Binding the HPPK Surface: Questions and Answers on a Minibinder

The target is 2-amino-4-hydroxy-6-hydroxymethyldihydropteridine pyrophosphokinase (HPPK) from Zetaproteobacteria, an enzyme of folate synthesis. The site poses a mixed chemical problem. Greasy residues (I112, L139, L140) lie close to an acid (E107), to bases (R110, R121, K142) and to a loop rich in prolines and rings (P114, H115, P116, Y117, H119). A binder has to cover the grease without leaving the charges and polar groups unsatisfied.

Target sequence: MNEYLIALGGNLGDAPATLRRARTAIAALPDTSVTASSLLYRTPPIGPPGQPDYYNAVIAVTTALSPLSLLDALQAIENCHGRVRLEHWGARTLDLDIIAMGTQIIEQPRLIVPHPYMHCRQFVLRPLCDIQPQWHHPLLGKSATSLLATVEQDEGVALTMGEIW

The starting binder is a 79-residue minibinder whose contacts come from an N-terminal loop, helix 1 and helix 3.

Starting binder sequence: RFLFSDLSEETRRRMIRRMLRYARRRLRRRARRRGRSEAEAEAAARRIRRALERRLSESRDWTPYELERFLHRQVRRLI

Co-folded model of the target and the binder:
């Protein structure tokens, strides 16, 4: 069994409902269970006016799926439960990203783990700290808590209070 | 700005390479959505790589957030 951290995000339609459906679909994958869920974080939009709020969460998942098989399954869930419209710049129905597989390093054409930008994204780090604050980045040598503190010191705190979902 | 100033040269290069490979993948996906050819996407990816190399030669005190914003902006501009 493999242990993964998966980031969920979206800002189109009823995004919390879409993220809940995605979490249910992930839990329904063969030999797969969701072992922890972060709170759900809402951020106001940045950029053009009229964009909906972003919602982000991180879940821990145990599965027999290999990293590339999990990637394929997540992409299928994105396509089934969300549509990206060409006219919706910056709007996303559903994004599912593999953030980590324990502390393993994967560098393949289709998949880079840990996610190559996770260490600078508060919308990943904040929910990650809800469920695995001591997760350790294998290349940077820093805990999730330490990474979050560094980004917040540099950029200011960007996320509102999380909600149960 | 702790990440790149405290890293070994090898680790810093590895982190930058990982960010570039991700940016190239995003650029190809965006190009396909906009009806661009794979050749156009590859040419844009080479321009992003050169722009990043030039920016890194100008400054060594980057945060990872600054690098992400730079790469994200280049992807949007070129496609």
């Amino acid at each position: 069994m493999n242990e993964y951290l998966i980031a969920l995000g979206g800002n189109l339609g009823d995004a919390p409902a879409t993220l809940r459906r995605a979490r249910t679909a992930i839990a329904a994958l063969p030999d797969t269970s969701v072992t922890a869920s972060s709170l759900l974080y809402r951020t106001p939009p940045i950029g053009p006016p009229g964009q909906p709020d972003y919602y982000n969460a991180v879940i821990a998942v145990t599965t027999a799926l290999s990293p590339l098989s999990l990637l394929d399954a997540l992409q299928a869930i994105e396509n089934c439960h969300g549509r990206v419209r060409l006219e919706h710049w910056g709007a996303r129905t559903l994004d599912l990203d593999i953030i980590a597989m324990g502390t393993q390093i994967i560098e393949q054409p289709r998949l880079i783990v840990p996610h190559p930008y996770m260490h600078c994204r508060q919308f990943v780090l904040r929910p990650l700290c809800d469920i695995q604050p001591q997760w350790h980045h294998p290349l940077l040598g820093k805990s999730a808590t330490s990474l979050l503190a560094t980004v917040e010191q540099d950029e200011g705190v960007a996320l509102t209070m999380g909600e149960i979902w | 700005r702790f990440l790149f100033s405290d890293l070994s040269e090898e680790t810093r290069r590895r982190m930058i390479r990982r960010m570039l490979r991700y940016a190239r993948r995003r650029l190809r996906r965006r190009a396909r959505r906009r009806g661009r050819s794979e050749a156009e996407a590859e040419a844009a990816a080479r321009r992003i790589r050169r722009a990043l190399e030039r920016r890194l030669s100008e400054s060594r005190d980057w945060t990872p957030y600054e690098l992400e914003r730079f790469l994200h902006r280049q992807v949007r501009r070129l496609i």

Structures and outcomes alike are computed, read from a model's view of the interface; nothing here is measured. Swap names always refer to the binder. Each variant is compared with the best design so far; if it is predicted to bind more strongly, all its swaps are kept, and otherwise all are dropped.

1. Q: True or false: F2Y/Y22N/Y65R makes the binder a weaker binder of the target. A: True; it is predicted to become far weaker. In the best design so far, F2 in the loop sits against the target's T150, Y22 on helix 1 hydrogen-bonds to H115 and covers P116 and Y117, and Y65 on helix 3 rests on E155. The model finds no dependable placement for the variant, so there are no new contacts to read. Asparagine has no aromatic ring to offer that loop, which may be part of the reason.

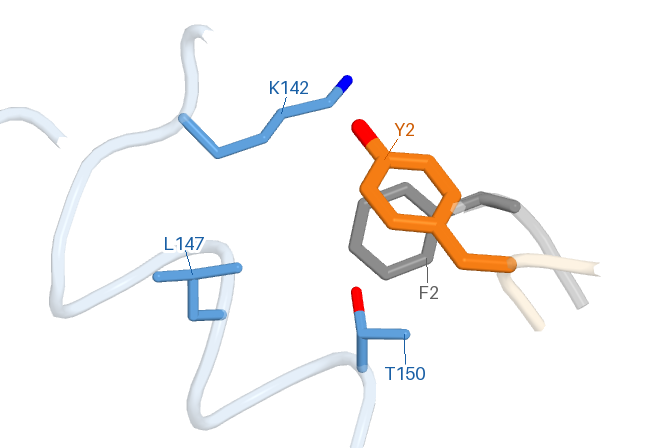
Close-up of F2Y, laid onto the earlier design's pose, with the old side chain gray, the new one orange and the target's K142, L147 and T150 blue. These views use one predicted model apiece and draw its polar contacts as dashes; the text goes by what most predictions agree on, which may be fewer bonds.

2. Q: Is M15Q/L71S deleterious to binding of the target? A: Yes, strongly deleterious by prediction. M15 on helix 1 lies against the target's H119, L139 and L140, and L71 on helix 3 against Y117. Once again no reliable pose emerges. Both swaps put a polar side chain where a greasy one had been, a likely poor match for the two leucines, though the pair can't be separated.

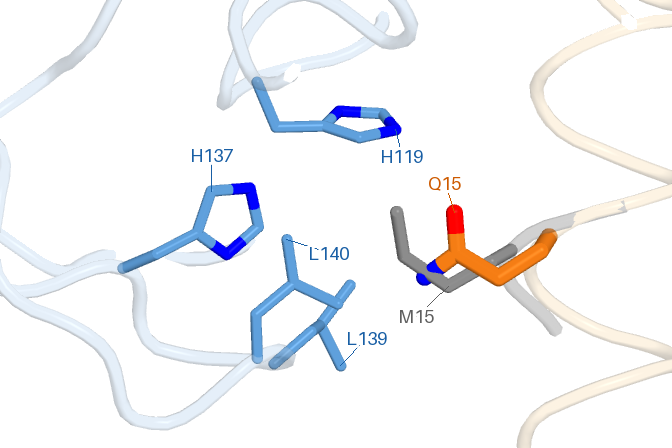
Close-up of M15Q, laid onto the earlier design's pose, near the target's H119, H137, L139 and L140.

3. Q: Does T11V/R18M/R25Q/P64S leave the binding affinity of the binder intact? A: No, predicted affinity increases, and all four swaps are carried forward. On helix 1, V11 only grazes the target's L139, as T11 did. M18 gives up R18's salt bridge with E107 and its hydrogen bond to the backbone of P114, but still covers E107, I112 and L139. Q25 bonds to the backbone of Q108 and P109, where R25 had bonded to that of R110, and now touches I112. On helix 3, S64 gains a hydrogen bond to H119. R17 and R21 now pair with E107, so losing R18's charge may cost little. No single swap can be credited.

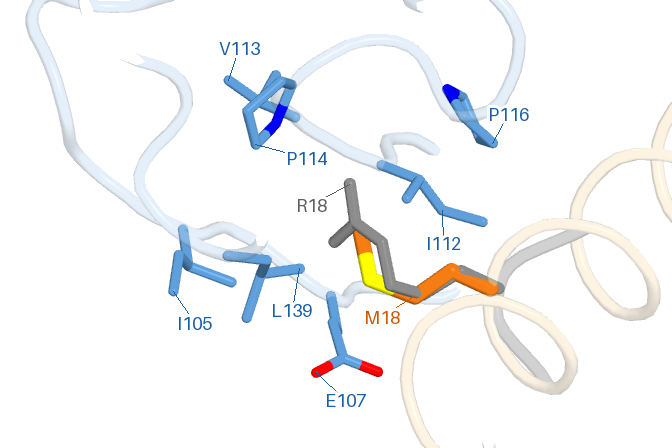
Close-up of R18M beside the target's E107, I112, P114 and L139.

4. Q: If you can, please tell me: with the L7F/S64I/R76A variant, does the binder become less sticky toward the target? A: Yes, much less sticky, the model predicts. F7 in the loop still meets the target's L140, as L7 did, and residue 76 on helix 3 touches nothing before or after. I64 covers H119 and C120 but loses S64's hydrogen bond to H119, since its side chain is purely hydrocarbon. M15 also lets go of H137 and L139. The lost polar contact may matter, but the swaps came together.

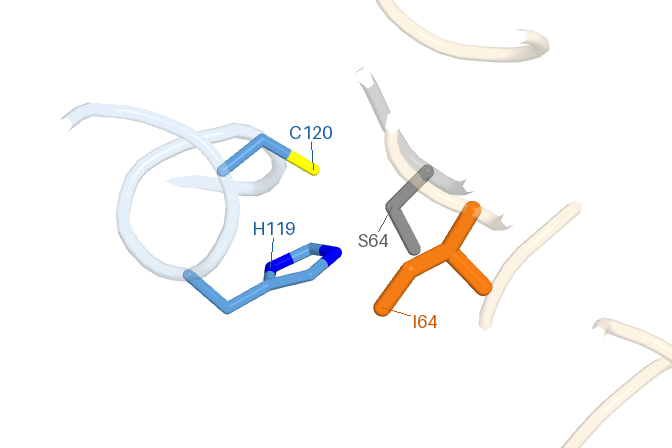
Close-up of S64I beside the target's H119 and C120.

5. Q: True or false: R1V/R14Y/M19L makes the binder a weaker binder of the target. A: True, and the predicted loss is large. R1 in the loop merely brushes the target's T150 and D154. On helix 1, R14 pairs with E107 and covers I105 and L139, while M19 covers P116 and Y117 and makes a backbone hydrogen bond to Y117. The variant has no trustworthy pose, so the contacts can't say which swap does the harm.

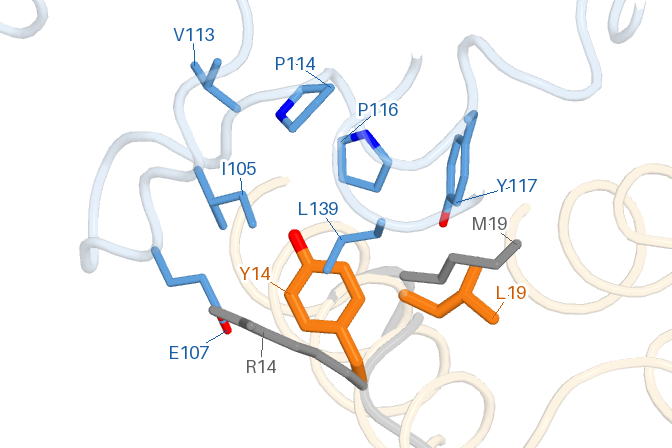
Close-up of R14Y and M19L, laid onto the earlier design's pose, near the target's E107, P116, Y117 and L139.

6. Q: Is M15S/M19I/Q25I/R34Y deleterious to binding of the target? A: Yes, severely so in the prediction. All four positions are on helix 1. S15 only grazes the target's L139, where M15 had covered H137, L139 and L140. I19 keeps Y117 but loses P116 and the backbone hydrogen bond. I25 covers P109, R110 and I112 but gives up Q25's hydrogen bonds to the backbone of Q108 and P109. Y34 just brushes E87, H88 and A91. Serine is probably too small and polar to replace M15 against leucines.

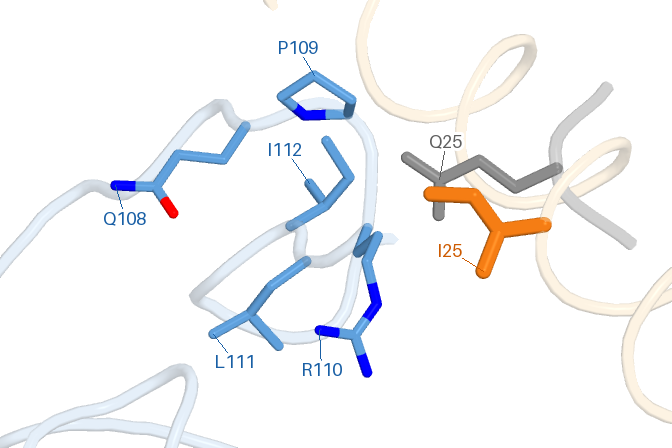
Close-up of Q25I beside the target's Q108, P109, R110 and I112.

7. Q: Does R1N/R14G/T63K leave the binding affinity of the binder intact? A: No, predicted affinity drops. G14 on helix 1 loses everything R14 held: the target's I105 and L139, and the salt bridge with E107. In the loops, N1 still brushes D154 and K63 reaches nothing. Glycine has no side chain with which to cover L139, a plausible cause.

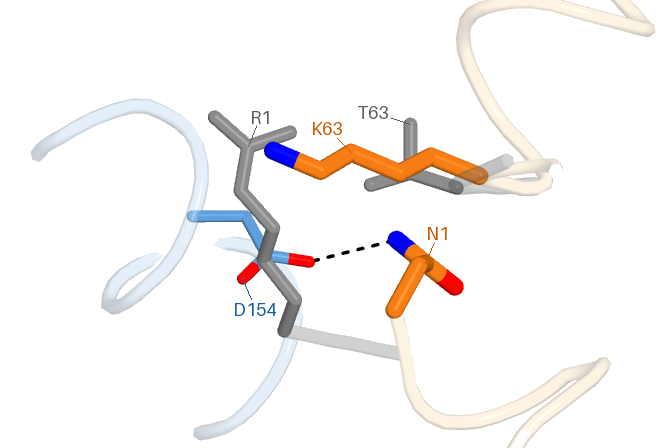
Close-up of R1N and T63K near the target's D154.

8. Q: If you can, please tell me: with the R1N/F2N/Q25W variant, does the binder become less sticky toward the target? A: Yes, less sticky, by prediction. In the loop, N2 loses F2's cover of the target's H119, L140 and T150, while N1 still only grazes its neighbors. On helix 1, W25 keeps a light touch on P109 and loses I112 and the hydrogen bonds to the backbone of Q108 and P109. S64's bond to H119 goes too. Small, polar asparagine is probably a poor stand-in for greasy F2.

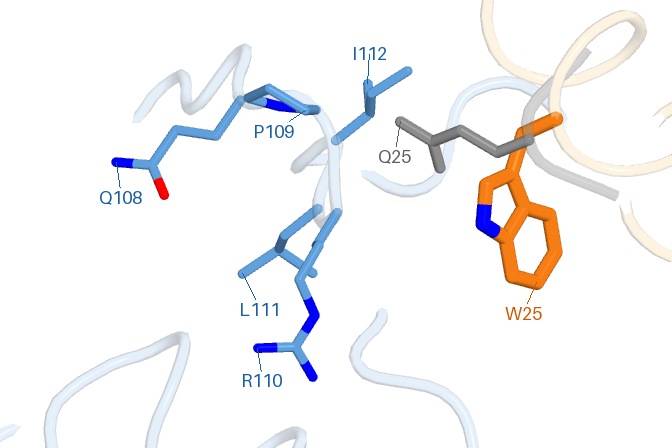
Close-up of Q25W beside the target's Q108, P109, R110 and I112.

9. Q: True or false: R14M/M19F/R30E makes the binder a weaker binder of the target. A: True; much weaker, the model expects. All three positions are on helix 1. M14 keeps the target's L139 but loses I105 and the salt bridge with E107. F19 keeps P116 and Y117 and adds H119, without the backbone hydrogen bond. Residue 30 makes no lasting contact either way. L7 loses L140 and M15 loses H137, yet these changes don't clearly explain so large a fall.

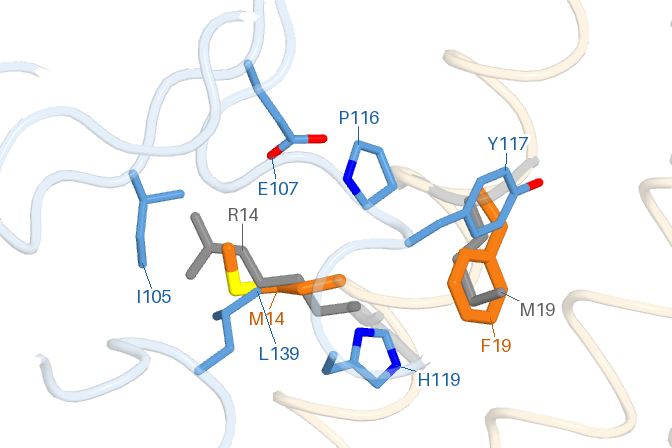
Close-up of M19F and R14M near the target's E107, P116, Y117, H119 and L139.

10. Q: Is F2M/R17K/T63R deleterious to binding of the target? A: Yes, deleterious by prediction. In the loop, M2 leaves the target's H119, L140 and T150 for K142. On helix 1, K17 only brushes E107, where R17 had formed a salt bridge. R63, just before helix 3, gains a salt bridge with D154, but S64 loses its bond to H119 and M19 loses P116. The new charge pair apparently doesn't repay the losses.

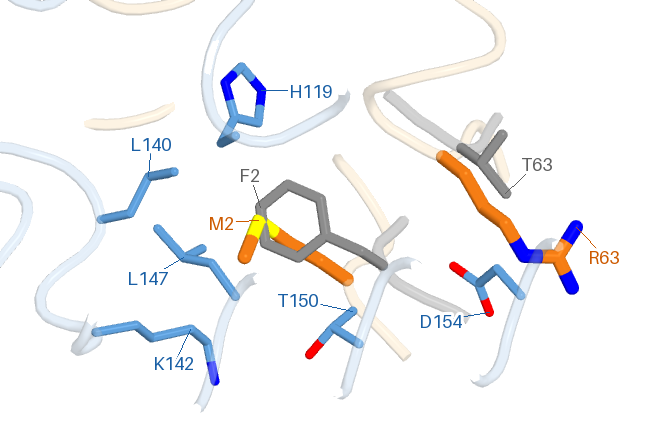
Close-up of F2M and T63R near the target's H119, K142, T150 and D154.

11. Q: Does F2M/Y22H leave the binding affinity of the binder intact? A: No, predicted affinity falls. M2 now only grazes the target's L147, T150 and D154. H22 on helix 1 keeps all that Y22 had: the hydrogen bond to H115 and the cover of H115, P116 and Y117. The thinner loop contact may contribute, but the contacts don't settle the matter.

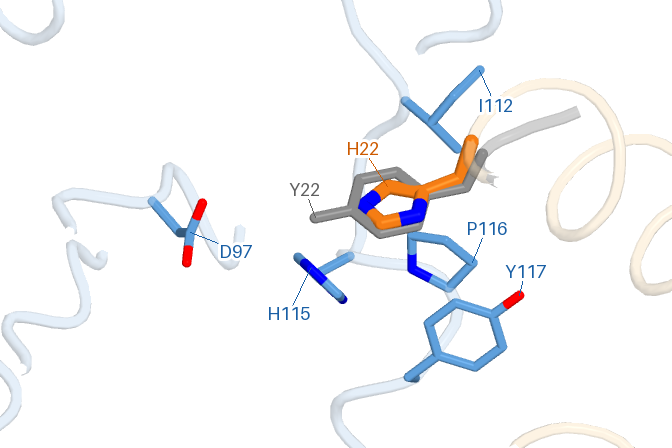
Close-up of Y22H beside the target's I112, H115, P116 and Y117.

12. Q: If you can, please tell me: with the R14T/R21L/Y65A variant, does the binder become less sticky toward the target? A: No, it is predicted to become stickier, and the three swaps are kept. On helix 1, T14 holds on to the target's L139 but loses I105 and the salt bridge with E107. L21 trades its own salt bridge with E107 for cover of E107 and I112. On helix 3, A65 leaves E155 and grazes C120. R17 still pairs with E107, and greasy leucine plausibly suits I112, but no swap is tested alone.

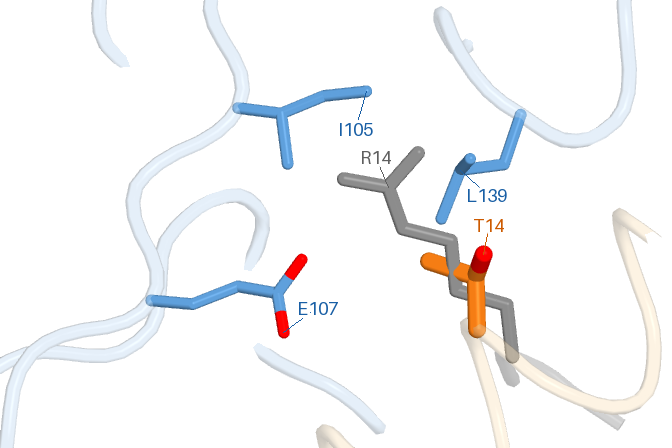
Close-up of R14T beside the target's I105, E107 and L139.

13. Q: True or false: R1K/Y22R/L67W makes the binder a weaker binder of the target. A: True, far weaker in the prediction. Y22 hydrogen-bonds to the target's H115 and covers I112, P116 and Y117; R1 and L67 make only glancing contacts. The variant yields no reliable pose. Arginine brings charge but no aromatic ring, a likely handicap at position 22.

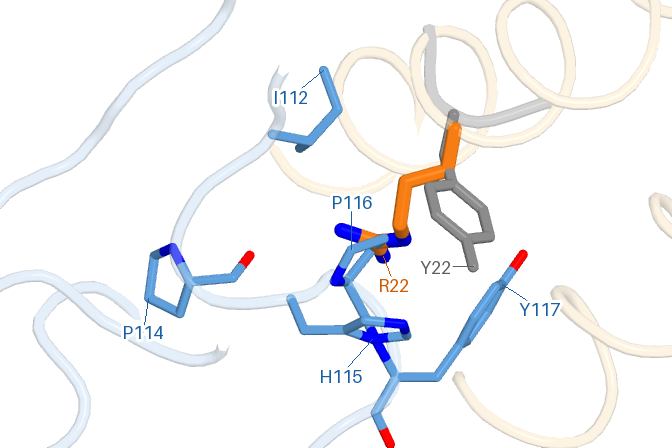
Close-up of Y22R, laid onto the earlier design's pose, near the target's I112, H115, P116 and Y117.

14. Q: Is R30H/E68F deleterious to binding of the target? A: Yes, and by a wide predicted margin. F68 on helix 3 covers the target's P116, Y117 and H119 but loses E68's salt bridge with R121, because phenylalanine carries no charge. H30 on helix 1 drops a glancing touch on E87. F2 and M15 also lose H119. The missing charge pair is a plausible cause, though not an isolated one.

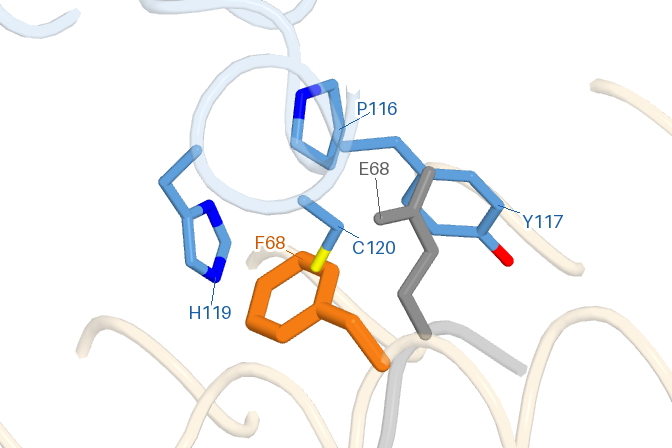
Close-up of E68F, with the old binder laid onto the new pose, beside the target's P116, Y117, H119 and C120.

15. Q: Does F2M/L3T leave the binding affinity of the binder intact? A: No, predicted affinity increases, and both swaps are kept. M2 exchanges the target's H119, L147, T150 and V151 for K142, while residue 3, also in the loop, has no lasting contact before or after. Elsewhere, Q25 gains a hydrogen bond to the backbone of P109 and A65 settles on C120. The contacts don't plainly explain the gain. F2M also appeared in two variants predicted weaker, so its effect seems to depend on its surroundings.

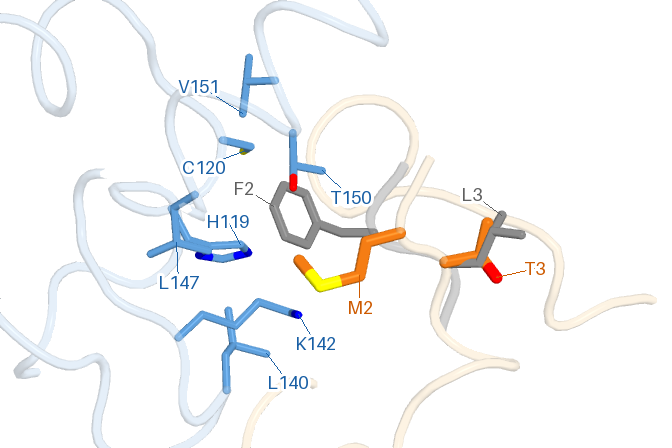
Close-up of F2M and L3T near the target's H119, K142, L147, T150 and V151.

This last variant is the overall best, predicted to bind far more strongly than the starting binder. It carries F2M/L3T/T11V/R14T/R18M/R21L/R25Q/P64S/Y65A.

Final binder sequence: RMTFSDLSEEVRRTMIRMMLLYARQRLRRRARRRGRSEAEAEAAARRIRRALERRLSESRDWTSAELERFLHRQVRRLI

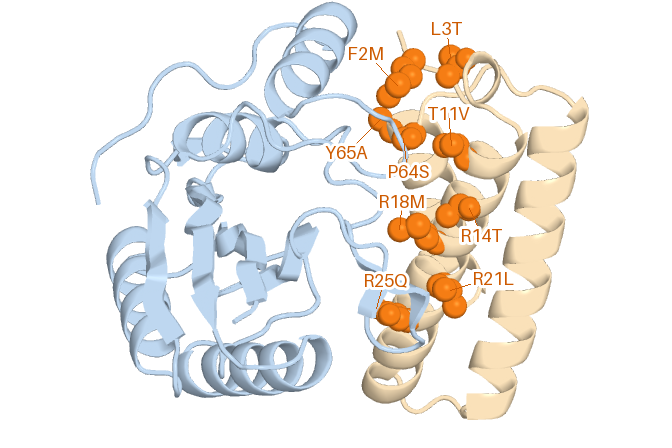
The whole final complex, with the target pale blue, the binder pale orange and the side chains that differ from the start shown as orange spheres.

What does this target want from a binder? The predictions favor a helix 1 that is greasy where it meets I112, L139 and L140: M15, M18 and L21 do this work, and both polar swaps at 15 sat in much weaker variants. They favor keeping one arginine, R17, paired with E107, rather than crowding that acid with several. Y22 looks best left as tyrosine, facing H115, P116 and Y117, since no replacement was kept. M19 also looks best left alone: leucine, isoleucine and phenylalanine all came in much weaker variants.

At the edges, polar side chains seem to earn their place: Q25 bonds to the backbone of P109 and R110, S64 to H119, and E68 pairs with R121. Avoid trading these for purely greasy residues, and don't count on a new salt bridge at the rim, such as R63 with D154, to make up for losses elsewhere. Position 14 accepted threonine, but not glycine, methionine or tyrosine in the company they kept. Nearly all these swaps were tried in groups, so each lesson is a lead to test, not a rule.